# Interface substitutions in a nanobody designed against FliW

The starting design was a 117-residue nanobody (VHH), modelled with all three of its complementarity-determining regions (CDRs) against the flagellar assembly factor FliW from Paenibacillus.

Target sequence: MNRSEIISFSKGLPGFEELKQYVLEEHNEVFSYLKSTEREEVSFVVVDPFPFFPEYEFQASEEALEEIEFVDGENLEIKCIVTLHSNVQKTTANLLAPLIINANKKQGKQIVLHDNGYTAKHLLWPNVIHTEGGDR

Starting binder sequence: EVQLVESGGGLVQPGGSLRLSCVGSGRTDDIAMMGWYRQAPGQEPEFLARIIGNGSTSYADSVKGRFTISRDLAKSTVYLQMDYLKPEDTAVYYCNAFLLLTMTDAWGQGTQVTVSS

This is the structural model for those sequences.
Amino acid sequence: MNRSEIISFSKGLPGFEELKQYVLEEHNEVFSYLKSTEREEVSFVVVDPFPFFPEYEFQASEEALEEIEFVDGENLEIKCIVTLHSNVQKTTANLLAPLIINANKKQGKQIVLHDNGYTAKHLLWPNVIHTEGGDR
Amino acid sequence: EVQLVESGGGLVQPGGSLRLSCVGSGRTDDIAMMGWYRQAPGQEPEFLARIIGNGSTSYADSVKGRFTISRDLAKSTVYLQMDYLKPEDTAVYYCNAFLLLTMTDAWGQGTQVTVSS
Repeated sequence: MNRSEIISFSKGLPGFEELKQYVLEEHNEVFSYLKSTEREEVSFVVVDPFPFFPEYEFQASEEALEEIEFVDGENLEIKCIVTLHSNVQKTTANLLAPLIINANKKQGKQIVLHDNGYTAKHLLWPNVIHTEGGDR
Repeated sequence: EVQLVESGGGLVQPGGSLRLSCVGSGRTDDIAMMGWYRQAPGQEPEFLARIIGNGSTSYADSVKGRFTISRDLAKSTVYLQMDYLKPEDTAVYYCNAFLLLTMTDAWGQGTQVTVSS
């Protein structure tokens, strides 16, 4: 059931610019690993943001789309890096800096959004605890 | 550690309905999402439905409109309501819980659903 694809990030990821090639290993339809093929200890948990944040949206610049060779009619996948916490309710996703992935060309880029109100630390479960007793 | 126990399977006529239950026990507060899968003999397992911690749901196209996932947080229980059942829905149905901190899954033992005249 698990999809696994090699994705090239021609400019790497911020903080890991020298690492250009990653395996995107789907664990389930929502969470995946993004693992460097060049340095085994470098990996990230990434999430499909839309089940958690249905209103999440943005425009990638033409420069970013050209870097991943995107053309109209191709599929653009969005993933966000997850920061795990020992209390799973405090786990966050980086909505400010999504990964955009051209699934047809196997090219990806981490972009930084502007003026969208997103942060690097959006809780995946922002209202679960508060709604149990919080409306009073 | 999370343990899952499914129930509610059985024999049903085409067009009928069944409701599956999955009761979780153990460290259920570590569960990030729960879902249902099925497997017919000789086939690959098929994703059916998922509910994540915020209550959002998603479904495979093959069951959308016929199956409904829901939960009862007080009972640590997830349900799959299956309506308009067809012979091709015959399979063993498995409950799954995903544990995000370890990126691992817990699985139930499965419950048989048979749709036949």

Numbering is sequential along each chain and follows no antibody scheme. In CDR3, binder F98 lay against target H27 and F31, binder L100 against target F31, L84, V88 and W125, and binder L101 against target S86. Binder M103 reached target H27 and strand residues F31, S32, Y33 and V45, while binder D105 hydrogen-bonded to target H27. In CDR1, binder A32 met target W125, and binder M33 met target N28 and V30. In CDR2, binder R50 formed a salt bridge with target E29, and binder I52 rested on target P51 and F52.

All structures and outcomes were computed, and none was confirmed by experiment. Each mutant was built from and compared with the best design so far, termed the template. Substitutions always refer to the binder.

## The CDR3 contacts and neighbouring loops

I52L+F98Y+L100V altered the contacts with target P51 and F52, and those around target H27, F31 and W125. Predicted affinity decreased sharply relative to the template. The mutant could not be placed reliably. A shorter side chain at binder position 100 may have left its hydrophobic site underfilled, although no substitution was tested alone.

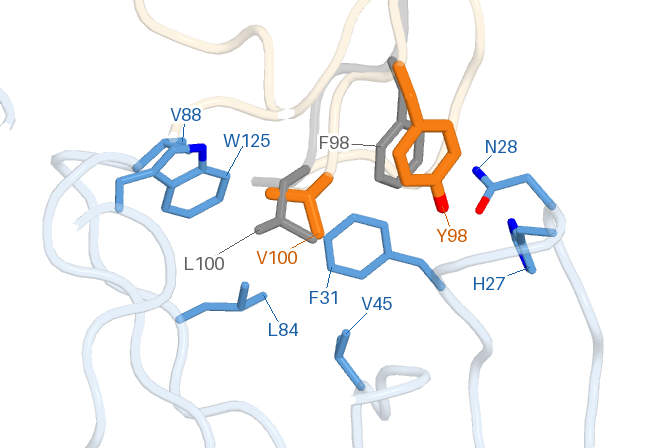
Binder L100V and F98Y are shown near target H27, F31, L84 and W125, with old side chains gray, new ones orange and target residues blue. Throughout, dashed lines are the polar contacts of just the one model drawn; the description keeps to bonds found in a majority of the models.

I52F+L100F+D105N changed the residues on target P51 and F52, in the hydrophobic site around target L84, and bonded to target H27. Modelled binding moved steeply downward, and the binder's orientation was uncertain. The added rings may have crowded sites that had accommodated aliphatic side chains.

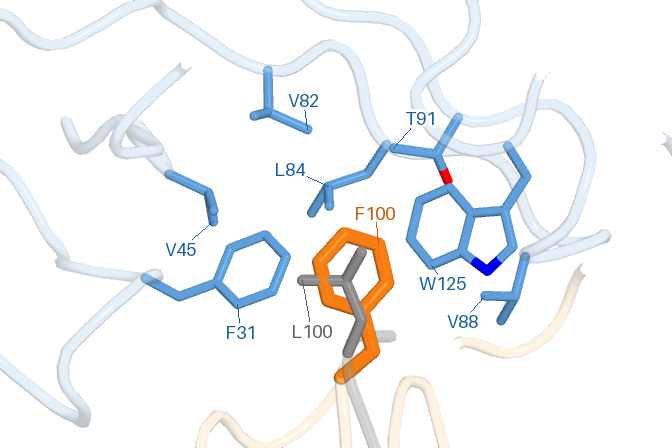
Binder L100F is shown among target F31, L84, V88 and W125.

A32F+L100V+D105E replaced residues flanking target W125 and lengthened the hydrogen-bond partner of target H27. In the prediction, the mutant greatly underperformed the template. No dependable complex emerged, suggesting that added bulk at binder position 32 did not make up for the CDR3 changes.

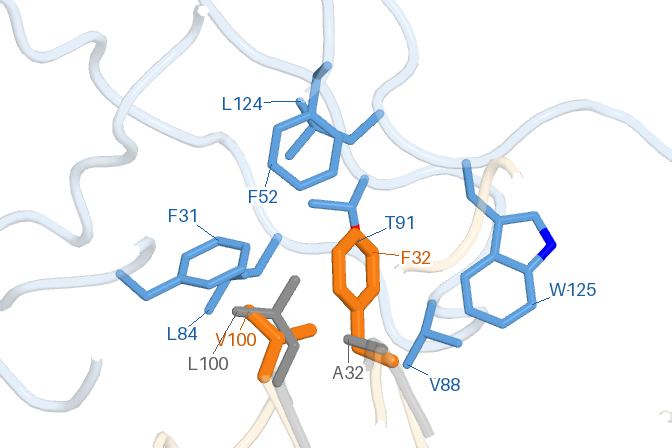
Binder L100V and A32F appear beside target F31, V88 and W125.

In S56H+L101E+D105Y, the original residues had grazed target P51, rested on target S86 and bonded to target H27, respectively. Predicted binding worsened greatly. The binder shifted: its H56 met target P51, its Y105 hydrogen-bonded to target N28, and its A32 gained target F31, while its E101 found no stable partner. The new contacts apparently did not offset the loss of the original CDR3 arrangement.

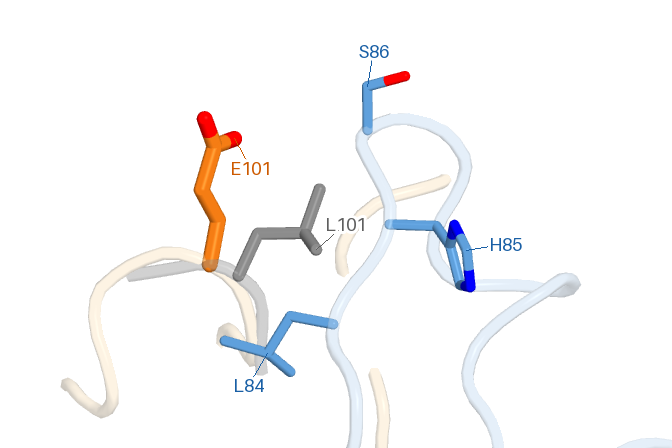
Binder L101E is shown with target L84, H85 and S86.

M33Y+R50M+I52Y altered the contacts with target N28, V30, P51 and F52 and the salt bridge to target E29. Computationally, the mutant bound very unfavorably compared with the template, with no well-defined placement. Methionine cannot form a salt bridge, and the tyrosines may also have been too bulky.

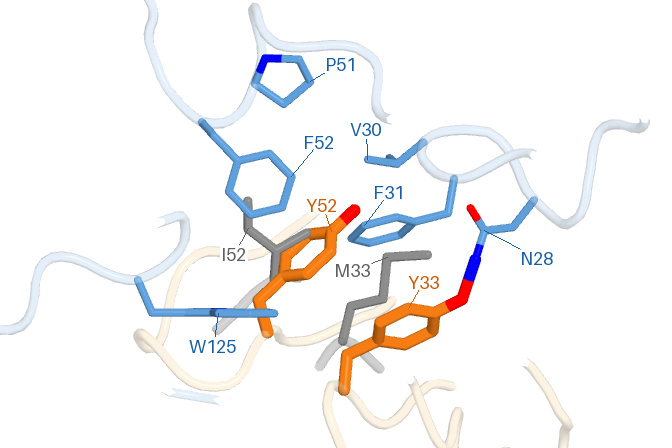
Binder I52Y and M33Y appear near target N28, V30, P51 and F52.

R50G+L101G+D105H replaced side chains engaging target E29, V30, S86 and H27. The combination was predicted to reduce affinity greatly. Its contacts could not be assigned, but the glycines removed both a charge and a hydrophobic surface and may have loosened the loops.

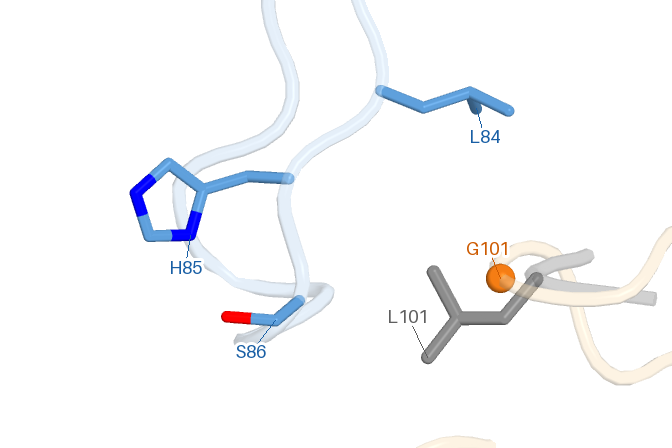
Binder L101G is shown beside target L84, H85 and S86.

A32T+N54D+F98R changed a contact with target W125, a marginal one around target P51 and F52, and the ring on target H27 and F31. Computed affinity fell far below that of the template, and no reliable binding geometry was found. Placing a charge beside target F31 was plausibly costly.

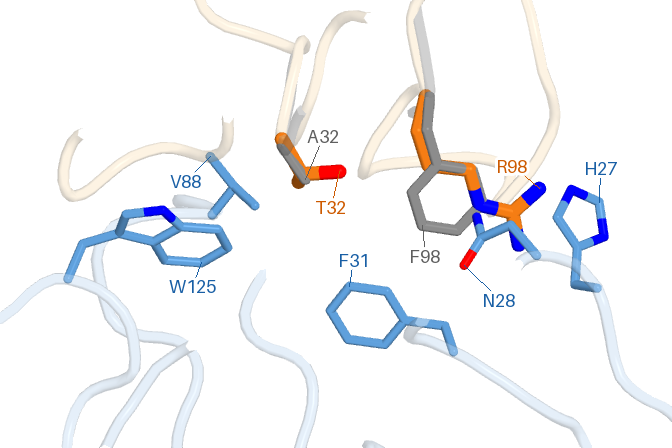
Binder F98R and A32T are overlaid on the template's pose near target H27, F31 and W125.

F98L+L100V+D105V was confined to CDR3 residues contacting target H27, F31, L84, V88 and W125. Modelled binding dropped steeply, leaving the position of the binder unresolved. Smaller hydrophobic side chains and the loss of a hydrogen-bonding group probably eroded this patch together.

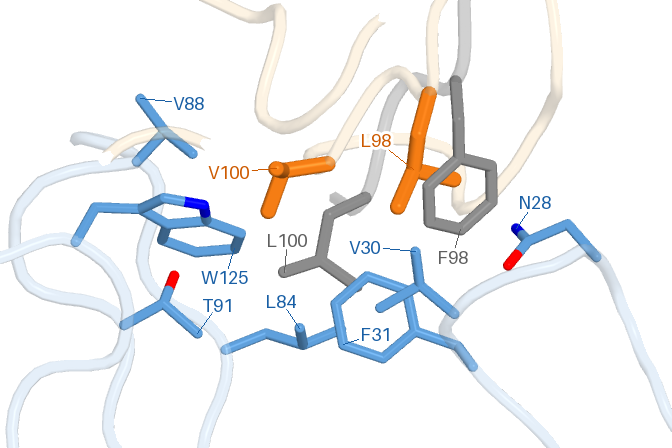
Binder L100V and F98L appear with target F31, L84, V88 and W125.

## CDR1 and CDR2 at the target's E29 and P51 loops

M33I+N54W+S56M replaced the methionine on target N28 and V30, along with residues that skimmed the target P51 region. The mutant was predicted to underperform the template. Binder I33 met target F31, binder W54 lay on target W125, and binder M56 lay on target P51. These reasonable-looking contacts did not readily explain the decline.

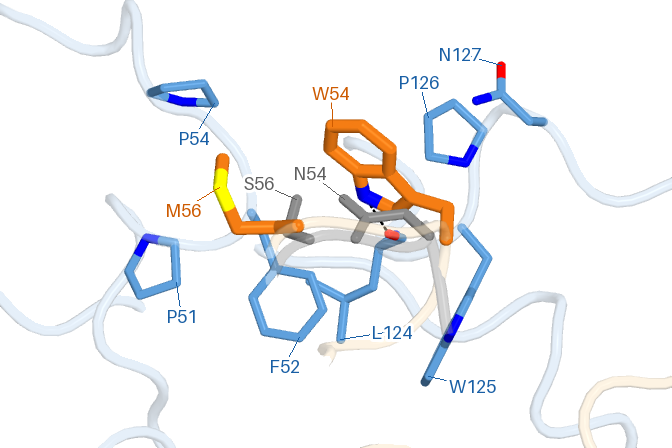
Binder N54W and S56M are shown near target P51, F52 and W125.

D29S+M33R+S56N replaced that same methionine on target N28 and V30, along with residues that skimmed target V88 and P51. Predicted binding improved, and this mutant became the template. Binder R33 kept target N28 and formed a salt bridge with target E29, while binder N56 settled on target P51 and binder S29 stayed peripheral. Target F31 gained contact with binder A32 and lost it with binder M103. Added charge pairing was a likely contributor, though it was not isolated.

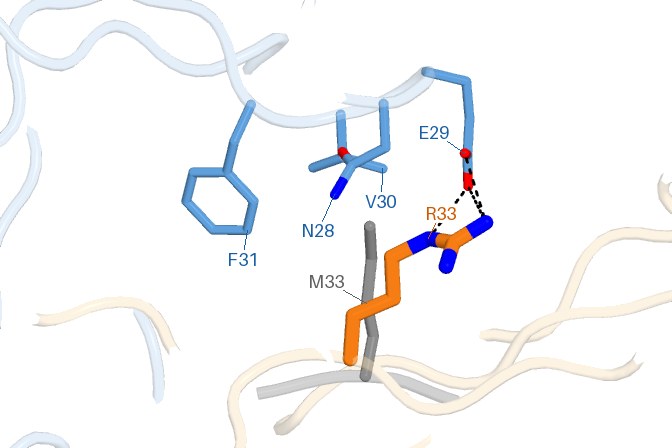
Binder M33R is shown with target N28, E29, V30 and F31.

I31L+N56L+F98Y changed a glancing contact with target W125, the contact with target P51, and the ring on target H27 and F31. Computationally, the mutant bound far less favorably than the template and could not be positioned with confidence. As in the earlier mutant containing F98Y, the added hydroxyl may have been poorly accommodated.

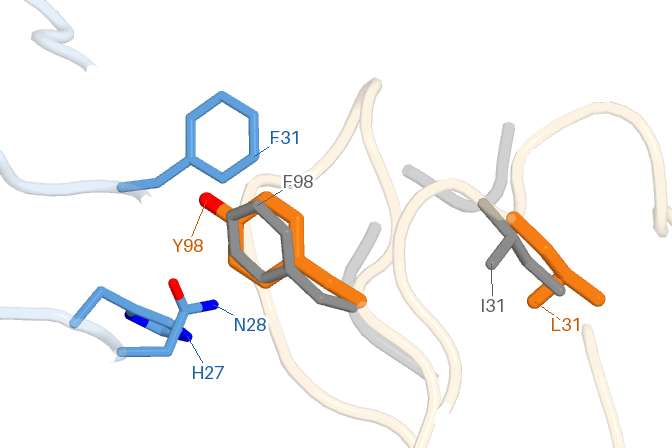
Binder F98Y and I31L are overlaid on the template's pose near target H27, N28 and F31.

A32W+I52E+M103Y replaced residues on target F31 and W125, on target P51 and F52, and on the target strands, where binder M103 also made a backbone hydrogen bond with target H27. The set was predicted to reduce affinity severely. No trustworthy complex was obtained; tryptophan may have crowded its site, and glutamate was probably ill suited to a nonpolar surface.

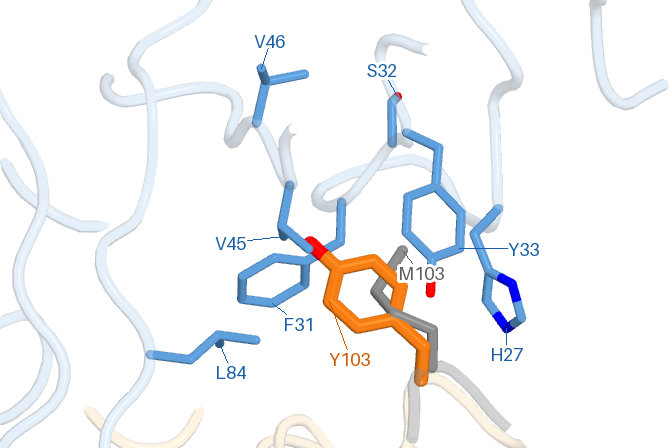
Binder M103Y is overlaid on the template's pose beside target H27, S32, Y33 and V45.

I31R+G53E+F98L altered residues at the fringe of target W125 and F52, plus the ring on target H27 and F31. Expected affinity decreased greatly, and the binding mode was undefined. New charges near aromatic surfaces, loss of the ring, or both could have been responsible.

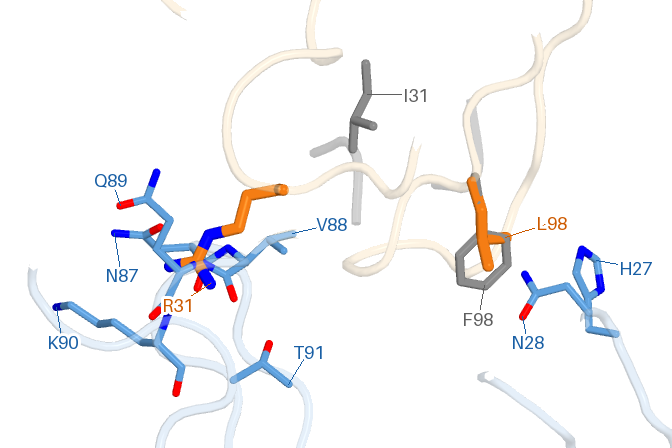
Binder F98L and I31R are overlaid on the template's pose near target H27, N28, V88 and Q89.

A32P+R33I+N54P changed the contact with target F31 and W125, a salt bridge to target E29, and hydrogen bonding to the backbone of target P51 and F52. Modelled binding moved far downward. The binder shifted, with its P32 on target F31, F52 and W125, its I33 on target V30, and its P54 scarcely reaching target P51. Packing gained elsewhere apparently could not replace the polar interactions, and the prolines may have distorted the loops.

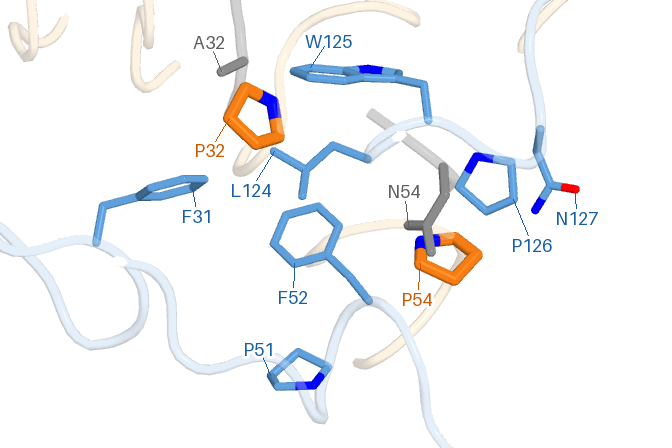
Binder A32P and N54P appear beside target F31, P51, F52 and W125.

I31A+R50W+G53Y replaced an arginine paired with target E29 and residues lightly touching target W125 and F52. The mutant fell far short of the template in predicted binding. Binder W50 lay on target V30 and P51, binder Y53 on target W125 and P126, and binder F47 on target E29; binder A31 stayed peripheral. The likely cost was the lost salt bridge, together with the release of binder N54 from target F52 and binder N56 from target P51.

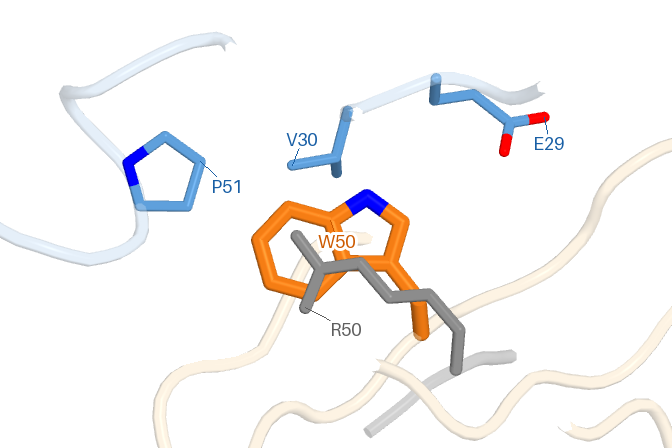
Binder R50W is shown with target E29, V30 and P51.

## The target's strands and the surface around W125

M34S+G53L+M103F changed a residue without steady target contact, a glycine at the edge of target F52 and W125, and the methionine on target H27, S32, Y33 and V45. Predicted binding improved, and the mutant became the template. Binder L53 engaged target F52 and W125. Binder F103 lacked the earlier backbone hydrogen bond but kept the methionine's packing partners and added target F31, while binder S34 stayed off the interface. Fuller hydrophobic coverage at either site could explain the gain.

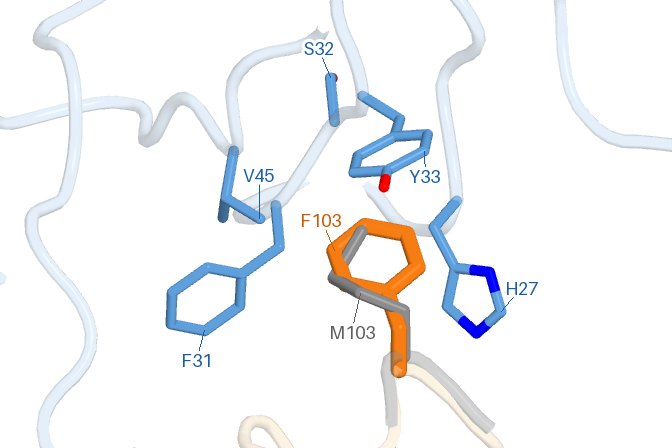
Binder M103F is shown against target H27, F31, S32, Y33 and V45.

L53Y+L101F+F103W enlarged the residues on target F52 and W125, on target L84 and V88, and on the target strands. Computationally, the mutant bound unfavorably compared with the template. Binder Y53 left target F52 and hydrogen-bonded to target Q89, binder F101 moved to target H85 and S86, and binder W103 added a hydrogen bond to target H27. Binder N54 lost target P126 and its bond to the target F52 backbone, suggesting that the larger rings displaced useful contacts.

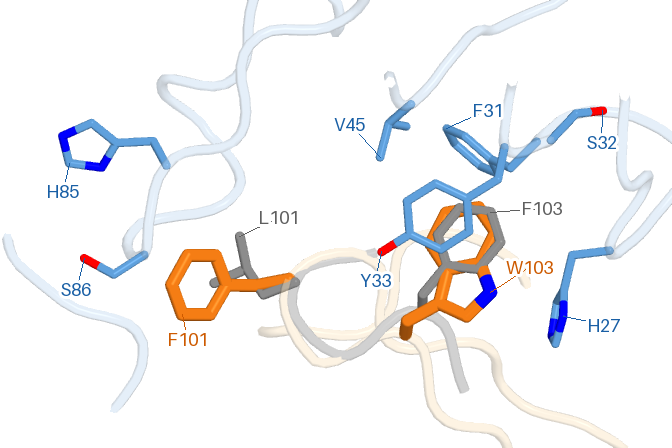
Binder F103W and L101F appear near target H27, F31, Y33, H85 and S86.

A32V+I52L+N54H altered the residues on target F31 and W125, on target P51 and F52, and bonded to the backbone of the latter pair. The combination was predicted to enhance affinity and was retained. Binder V32 added target V88, as did binder L100, and binder L52 lay on target V30 and F52. Binder H54 kept a hydrogen bond to the target P51 backbone while resting on target F52 and W125, although binder L53 lost target F52. Modest changes in size and shape probably gave a closer fit.

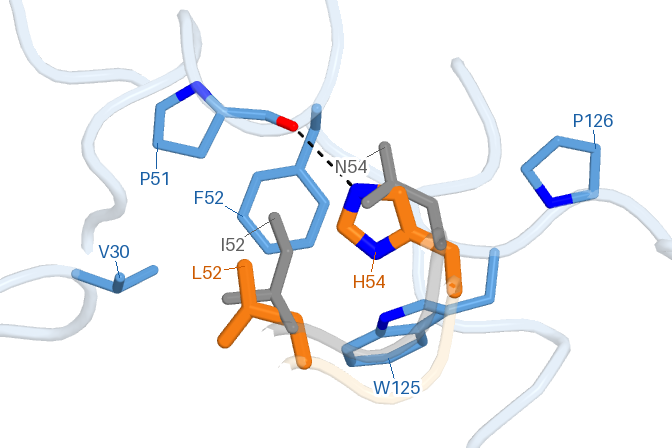
Binder N54H and I52L are shown with target V30, P51, F52 and W125.

## The assembled interface

This last mutant was the best design overall, with predicted binding far better than that of the starting design. It carried D29S+A32V+M33R+M34S+I52L+G53L+N54H+S56N+M103F.

Final binder sequence: EVQLVESGGGLVQPGGSLRLSCVGSGRTSDIVRSGWYRQAPGQEPEFLARILLHGNTSYADSVKGRFTISRDLAKSTVYLQMDYLKPEDTAVYYCNAFLLLTFTDAWGQGTQVTVSS

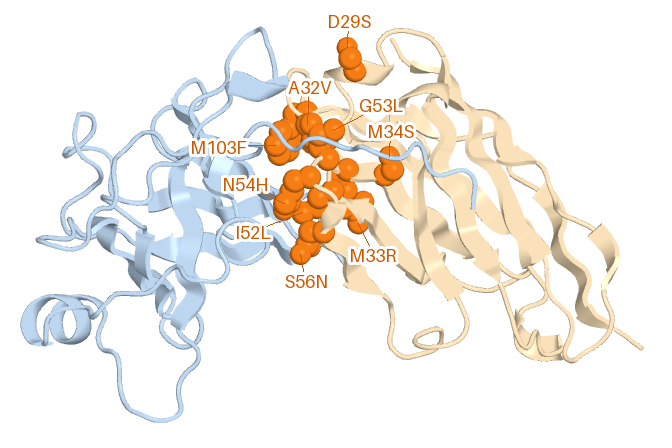
The final complex is shown with the target pale blue, the binder pale orange and the side chains that differ from the start as orange spheres.

The predictions favored closely fitted hydrophobic side chains over target F31, F52, L84, V88 and W125. Binder V32, L52, L53, L100 and L101 supplied aliphatic packing, while binder F98 and F103 laid rings against target H27 and F31, with the latter ring extending across the strands. Around this core, they favored arginines at binder positions 33 and 50 facing target E29, an aspartate at 105 bonded to target H27, a hydrogen-bond donor at 54 for the target P51 backbone, and an asparagine at 56 resting on that proline.

Because substitutions came in sets, these individual preferences remained inferences. Every mutant that altered binder R50, F98, L100, L101 or D105 fared worse, yet I52L appeared in both a rejected mutant and the best one, so a poor set did not condemn each of its members. Overall, the predictions favored moderate enlargement that preserved the main polar contacts. They disfavored sets that removed an arginine facing target E29, put charges against the hydrophobic core, introduced loop prolines, or placed phenylalanine, tyrosine or tryptophan at binder positions 32, 52 or 53.